An exposed β-strand edge offers a binder backbone hydrogen bonds, but water can supply those too, so the side chains around it also have to fit. The site here, on a putative pterin-4-alpha-carbinolamine dehydratase from Micrococcales, combines such an edge with a partly hydrophobic helix and a histidine-bearing loop. All structures and binding effects described here are model predictions, not experimental findings.

The target sequence is: MTAFTGQELTDTLNDKGLTDWKPQGDAIGTRLLTGDFATGLDLVNKIGAAAEEAGHHPDITLTFPHVDIQLTSHDTGAVTERDLDLAGTISKLAASAGVKADPNAD

The starting design, an 84-residue minibinder, is: DSSKKYRVEILIPLGDSSFSVKAIGPTKKHVKQLIEFAKNIFSADNRKKGKKVKSRAKSKDGKLYFILSNDDKVAGRVVIEEEN

Modelled complex:
């Protein structure tokens, strides 16, 4: 299990095609443009099921009109492969729901 | 009821990690769905571990608390308060 920080994290996100996500301190984050609360809640339910299956869990802020998600591995204090794998799954779930991401949003 | 909005904070400890969800602006219907979400996550994790779960609700200082607990004193919570 490798911890990713700094430019290595940025390069790894690009190499893995995780363009929805950007570094945010010791984490990676994304903003999913869900448009309304019901769409966001449905997506959060699907993300919850995927997180439980993976044994790894994000921090989620569910609002109108977006859902913000952060991933990090608290045991290392950095982003690891578990974070990157779940980020990919979350991006696929969002895409399946027709939800676009804005990783540059603060 | 349809005009009232809420703030909901969910924290579910799951061993080495926790599931944290903060929801701003849900209606009462969506608050009920968030409570069920929290119950389902906590129950699924504890069922895999062979643990029994229970929940209780209480109101304090204008907030509604749903406490989710298992046999080992592990507790998650859902905190609900009305937005203005």
């Amino acid at each position: 299990m490798t911890a990713f920080t700094g430019q290595e994290l940025t390069d790894t996100l690009n190499d893995k095609g995780l363009t929805d996500w950007k570094p945010q301190g010791d984490a990676i984050g994304t903003r999913l443009l869900t448009g309304d609360f019901a769409t966001g809640l449905d997506l959060v339910n699907k993300i919850g099921a995927a997180a439980e299956e993976a044994g790894h869990h994000p921090d989620i802020t569910l609002t109108f009109p977006h859902v913000d998600i952060q991933l990090t591995s608290h045991d290392t204090g950095a982003v690891t492969e578990r974070d990157l794998d779940l980020a990919g799954t979350i991006s696929k779930l969002a895409a399946s729901a027709g939800v676009k991401a804005d990783p540059n949003a603060d | 009821d349809s005009s009232k909005k809420y703030r909901v904070e969910i924290l579910i400890p799951l061993g080495d990690s926790s599931f944290s969800v903060k929801a701003i602006g849900p209606t009462k219907k969506h608050v009920k769905q968030l409570i069920e979400f929290a119950k389902n996550i906590f129950s699924a994790d504890n069922r895999k571990k062979g643990k029994k779960v229970k929940s209780r609700a209480k109101s304090k200082d204008g907030k509604l608390y749903f406490i989710l607990s298992n046999d080992d004193k592990v507790a998650g919570r859902v905190v609900i308060e009305e937005e203005n």

The binder pairs its second strand with the target's through backbone hydrogen bonds to I60 and L62. Its first helix lies along the target helix from F37 to E52, and the loop before its strand meets target H57. Every swap is in the binder, and each variant is built on and compared with the best design so far.

The first variant, F19L, makes the modelled interaction stronger. The phenylalanine, on the binder's pairing strand, touches target G48, H57, P58 and I60, while leucine keeps only H57. The shorter contact list does not explain the gain, though the rigid ring may be an awkward fit between the target's helix and loop. L19 is carried forward.

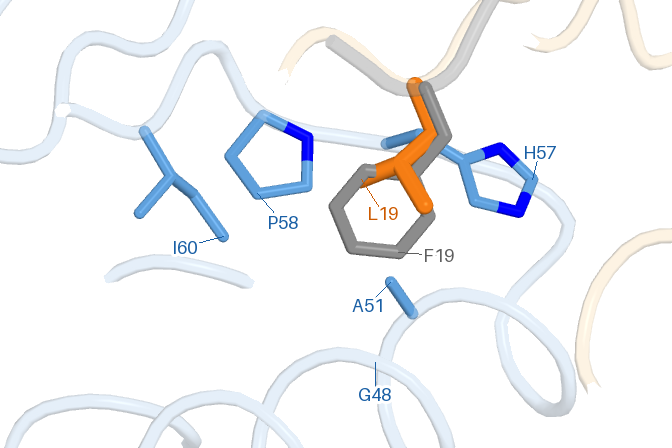
F19L beside target G48, H57, P58 and I60, with the old side chain in gray, the new one in orange and target residues in blue. In every panel, a dashed line is a polar contact in that particular model; the text follows the consensus of the predictions, so the two can differ.

With I24W/P26V, farther along the strand, the predicted interaction weakens. Tryptophan reaches target T61 as well as T63, but the backbone hydrogen bond from position 24 to target L62 is gone. Valine still meets target F37. On the binder's helix, L34 moves from target L41 to target F37, and the binder's own F37 loses target G48. Disturbed pairing may be the cost, though neither swap can be singled out, and both are dropped.

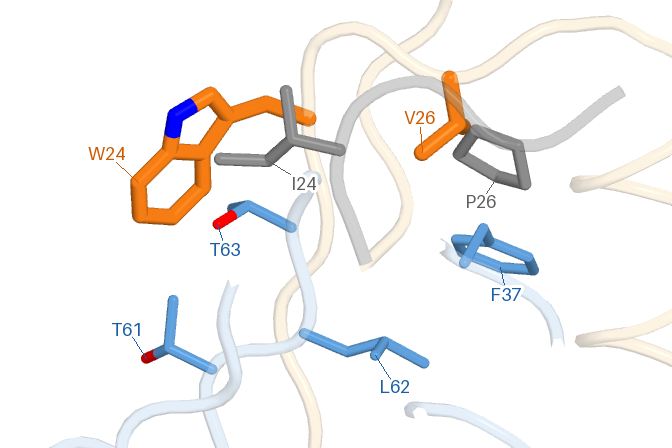
I24W/P26V with target F37, T61, L62 and T63.

L14P/L19Y/A44S leaves the modelled interaction far weaker, with no reliable bound arrangement to inspect. Beforehand, binder L14 and L19 both rest on target H57, and binder A44 only grazes target E52. Proline restricts the loop backbone and tyrosine puts a ring back at 19, so either could be responsible. None of the three is kept.

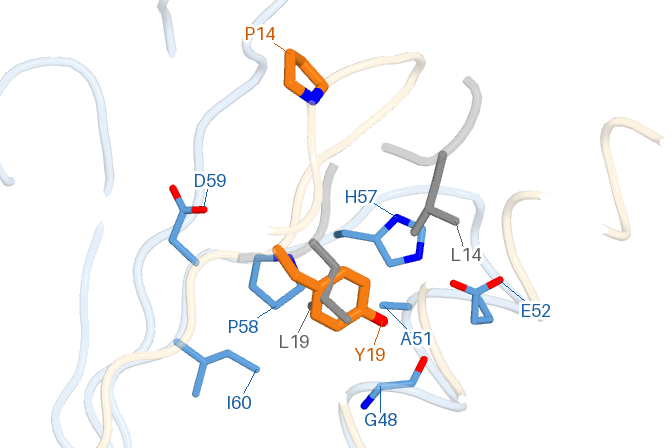
L14P and L19Y near target H57, P58 and I60.

P26A strengthens the predicted interaction. Alanine lies against target F37 as proline did, and binder A23 now contacts that ring too. Proline lacks an amide hydrogen and constrains a strand, so removing it plausibly lets this stretch settle against the target. A26 joins L19 in the best design so far.

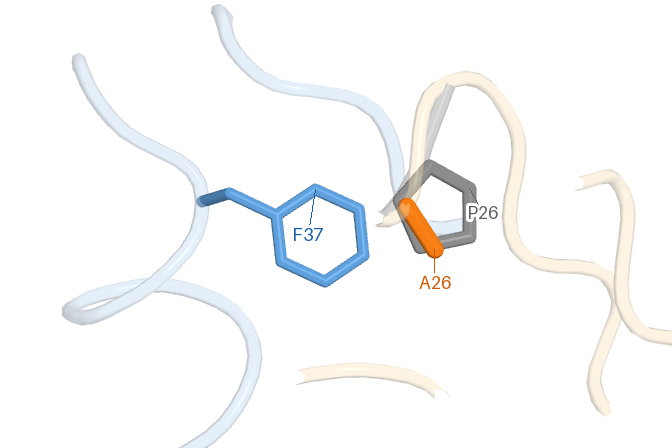
P26A next to target F37.

The reversal L19F gives a weaker modelled interaction. The ring recovers its contacts with target G48, P58 and I60, in addition to H57. Leucine is thus preferred with either proline or alanine at 26, and it stays. Touching more of the target does not necessarily mean fitting it better.

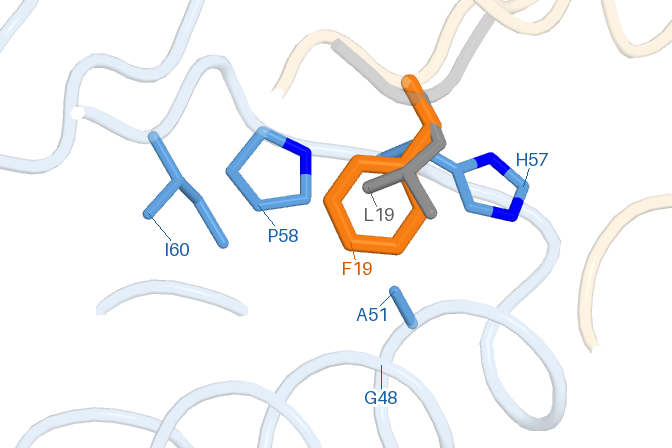
L19F among target G48, H57, P58 and I60.

After I24H, the predicted interaction is much weaker. Like isoleucine, histidine lies on target T63 and keeps the backbone bond to target L62. The visible loss is at the other end of the strand, where binder S20 gives up its backbone bond to target P58. The local contacts do not account for so large a drop. I24 is retained.

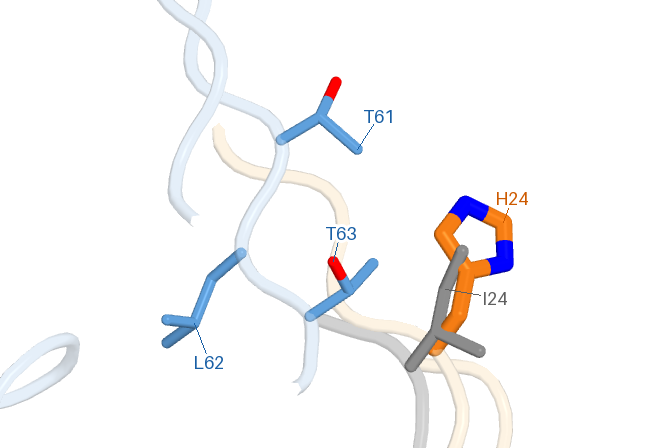
I24H beside target T61, L62 and T63.

L14T/A23G/Q33K also weakens the modelled interaction sharply. Threonine adds a hydrogen bond to target H57, but binder S17 loses its packing and its bond to the H57 backbone, and binder S20 loses its bond to target P58. Glycine all but vacates alanine's place against target F37 and L62, while lysine meets target L41 as glutamine did. A looser loop and a more flexible, less filled strand could both contribute. The set is discarded.

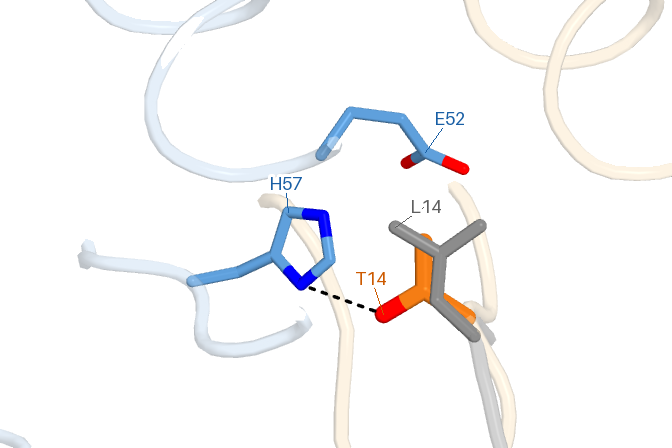
L14T with target E52 and H57.

The swap I24V makes the predicted interaction weaker. Valine preserves both the backbone bond to target L62 and the contact with target T63. It may bury a little less surface, but the contacts show no difference. Isoleucine stays.

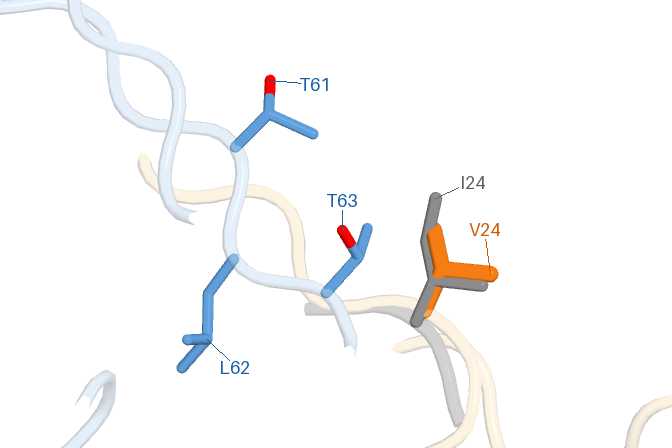
I24V against target T61, L62 and T63.

S17D leaves the modelled interaction essentially unchanged. In the binder's loop, aspartate keeps serine's hydrogen bonds to target H57 and adds one to target H56, while binder S20 loses its backbone bond to target P58. A carboxylate is a reasonable partner for histidines, but gain and loss may cancel. The swap is not adopted here.

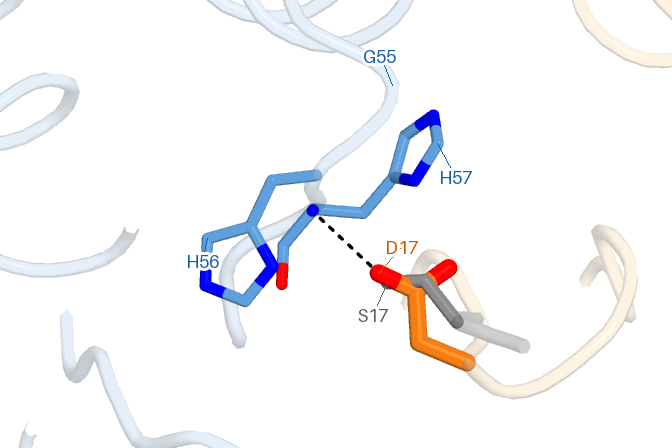
S17D by target G55, H56 and H57.

With L34Q, the predicted interaction becomes far weaker, and the binder no longer finds a convincing placement. Leucine on the binder's helix had been lying against target L41. Glutamine is similar in size but brings an amide that needs hydrogen-bond partners, which suggests that this spot depends on nonpolar packing. L34 remains.

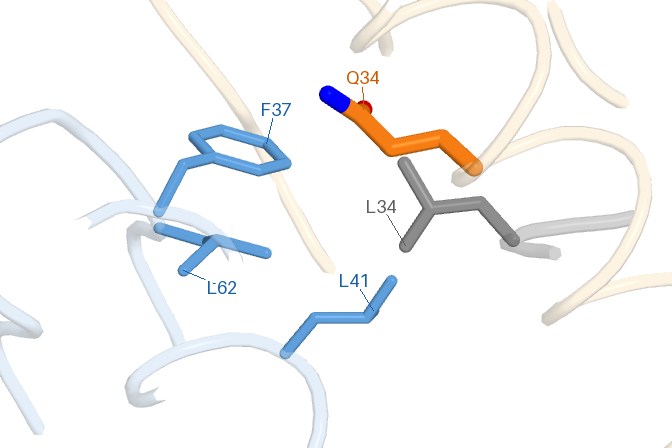
L34Q near target F37, L41 and L62.

S20G/A23I/D45R produces a much weaker modelled interaction. Arginine replaces a like-charge approach to target E52 with a salt bridge, which looks favorable. However, glycine loses serine's backbone bonds to target P58 and I60 and its contact with target D59, and isoleucine touches target L62 but not F37. Binder L14 also leaves target H57, and binder A26 leaves target F37. Damage along the strand probably outweighs any benefit from the charge, and all three swaps are dropped.

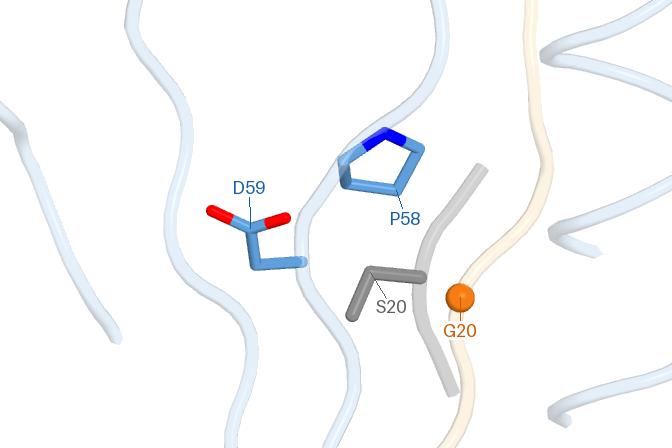
S20G alongside target P58 and D59.

The pair S20H/V21M weakens the predicted interaction greatly. Histidine keeps the backbone bond to target I60 but loses P58 and D59. Methionine reaches beyond valine's partner, target I60, to V44 and L62. Meanwhile binder A23 comes off target F37 and L62, and binder I24 off T63, as though the added bulk were wedging the strands apart. Neither swap is kept.

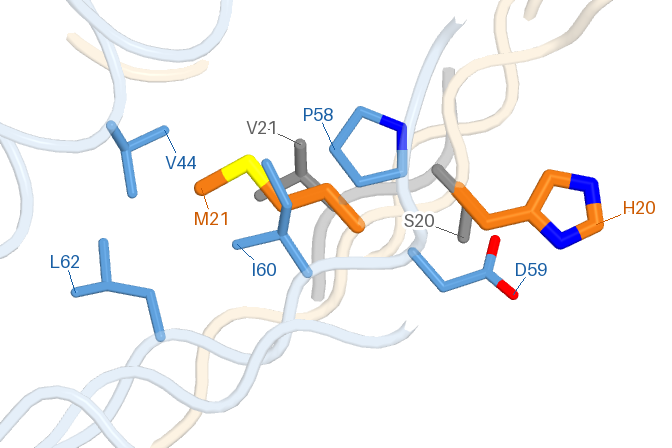
S20H/V21M with target V44, P58, D59, I60 and L62.

F37N, on the binder's helix, makes the modelled interaction far weaker. The phenylalanine covers V44, N45 and G48 on the target helix, whereas asparagine only brushes target L41 and N45. Binder I41 loses target G48 as well, and the bond from binder S20 to target P58 goes. A glycine leaves a hollow on a helix surface, which a broad ring can probably fill and a short amide cannot. The phenylalanine stays.

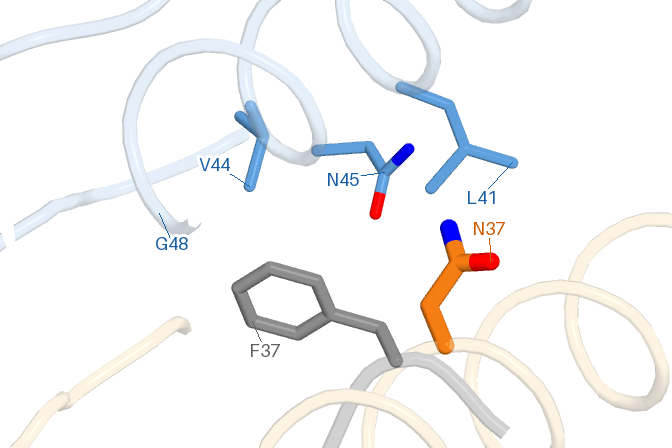
Binder F37N facing target L41, V44, N45 and G48.

D45H/K48R yields a stronger predicted interaction. Both binder positions face target E52. Histidine replaces a repelling carboxylate with a hydrogen bond to it, and arginine keeps lysine's salt bridge, trading a bond to the E52 backbone for packing. Relief of charge repulsion is an appealing explanation, although the two contributions cannot be separated. Both swaps are carried forward.

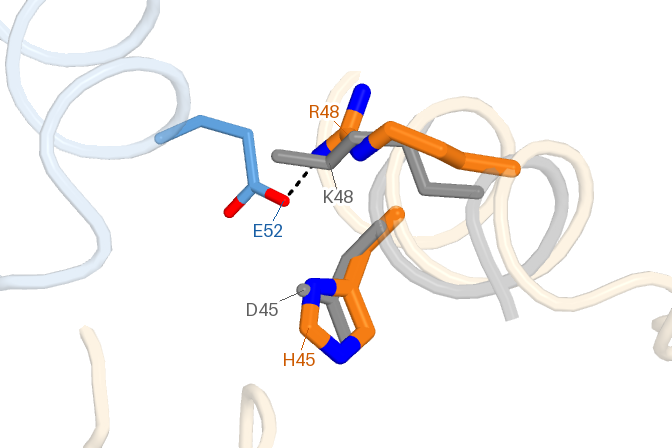
D45H/K48R around target E52.

With S17D/I24Y/H30Y, the modelled interaction gets stronger. Aspartate again bonds to target H56 and H57. Tyrosine at 24 spans target T61 and T63 and, unlike the earlier tryptophan, keeps the backbone bond to L62. Tyrosine at 30, on the binder's helix, extends histidine's contact with target F37 to A38. Binder L19 also gains target P58, and binder L34 gains target F37. S17D alone was neutral earlier, which hints at the tyrosines or the combination. All three enter the best design so far.

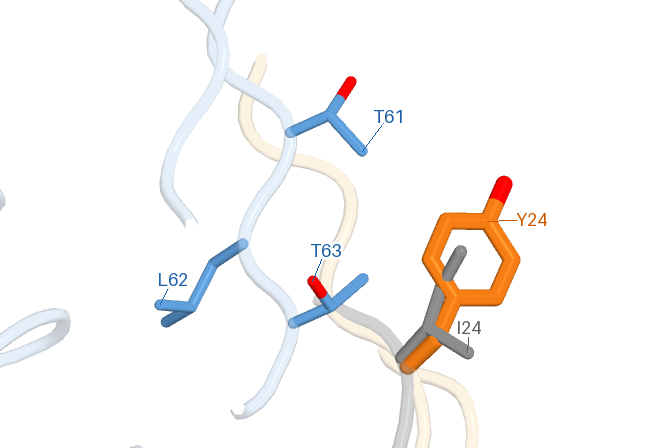
I24Y over target T61, L62 and T63.

Y24H/K49R/K52T makes no appreciable difference to the predicted interaction. Histidine gives up target T61 but holds T63 and the bond to L62. Binder R49 forms a salt bridge to target E52 where lysine had no lasting contact, and binder position 52 makes none either way. Histidine at 24 was costly before, so either the new bridge compensates or the updated interface is more tolerant. These swaps are left out.

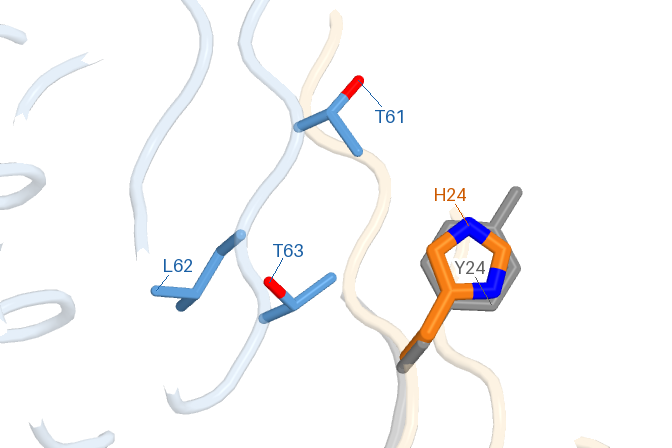
Y24H next to target T61, L62 and T63.

The modelled interaction also holds about level with Y24V. Valine loses target T61 while retaining T63 and the backbone bond to L62. Tyrosine's extra reach therefore seems dispensable in this background, and is unlikely to explain the earlier three-swap gain by itself. Y24 stays in place.

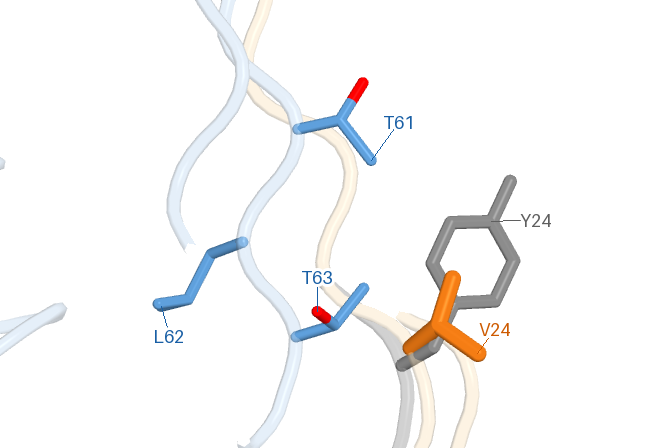
Y24V with target T61, L62 and T63.

A26E/L34W makes the predicted interaction much weaker. Glutamate scarcely meets target F37, which alanine had rested on. Tryptophan keeps target L41 but exchanges F37 for L62, and binder Y30 loses target A38. A charge beside the aromatic patch and an oversized side chain within it could each disrupt packing. Both are discarded.

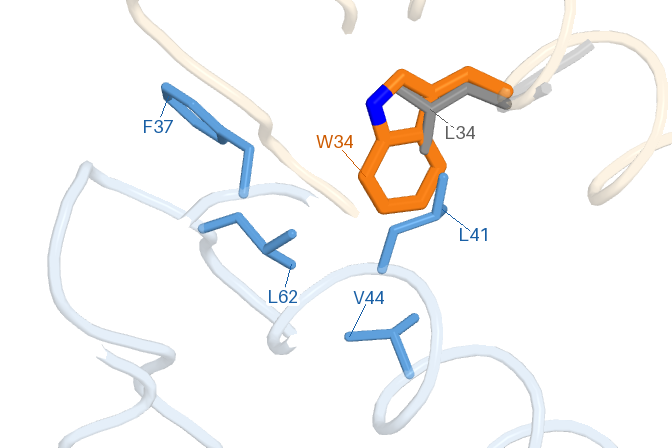
L34W among target F37, L41, V44 and L62.

The best design overall carries S17D/F19L/I24Y/P26A/H30Y/D45H/K48R. Its modelled interaction is far stronger than that of the starting design, and its interface is predicted with confidence.

Its sequence is: DSSKKYRVEILIPLGDDSLSVKAYGATKKYVKQLIEFAKNIFSAHNRRKGKKVKSRAKSKDGKLYFILSNDDKVAGRVVIEEEN

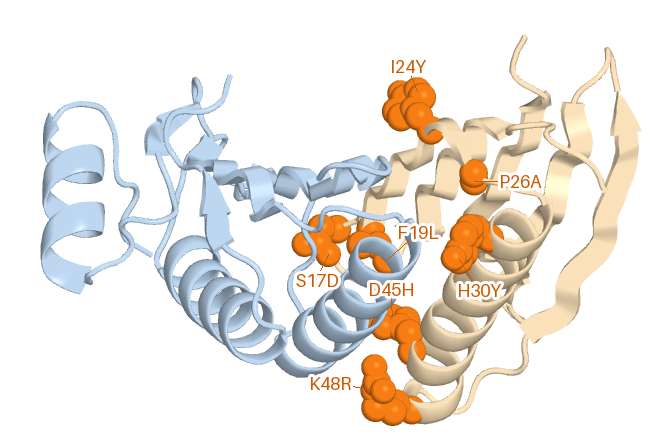
The final complex, with the target in pale blue, the binder in pale orange and the side chains that differ from the start as orange spheres.

For this target, the predictions favor a binder strand whose backbone pairs with I60 and L62 through binder positions 20, 22 and 24. Small side chains suit binder 20, 21, 23 and 26, where the design has serine, valine and two alanines. Variants with glycine or added bulk at 20 or 23, or methionine at 21, fare poorly, though always alongside other swaps. Leucine is preferred to phenylalanine at binder 19, and alanine to proline at 26. Position 24 depends on context, with tyrosine and valine about equal in the final background.

On the binder's helix, the predictions favor L34 against target F37 and L41, and a phenylalanine at 37 over target V44, N45 and G48. Polar amides at these two positions are the clearest things to avoid. Binder Y30 extends that packing to target A38. Around the edges, the models favor hydrogen-bond donors and positive charge facing target E52, as in binder H45 and R48, rather than an acid. They accept serine or aspartate at binder 17 beside the target's histidine loop, with binder L14 resting on H57.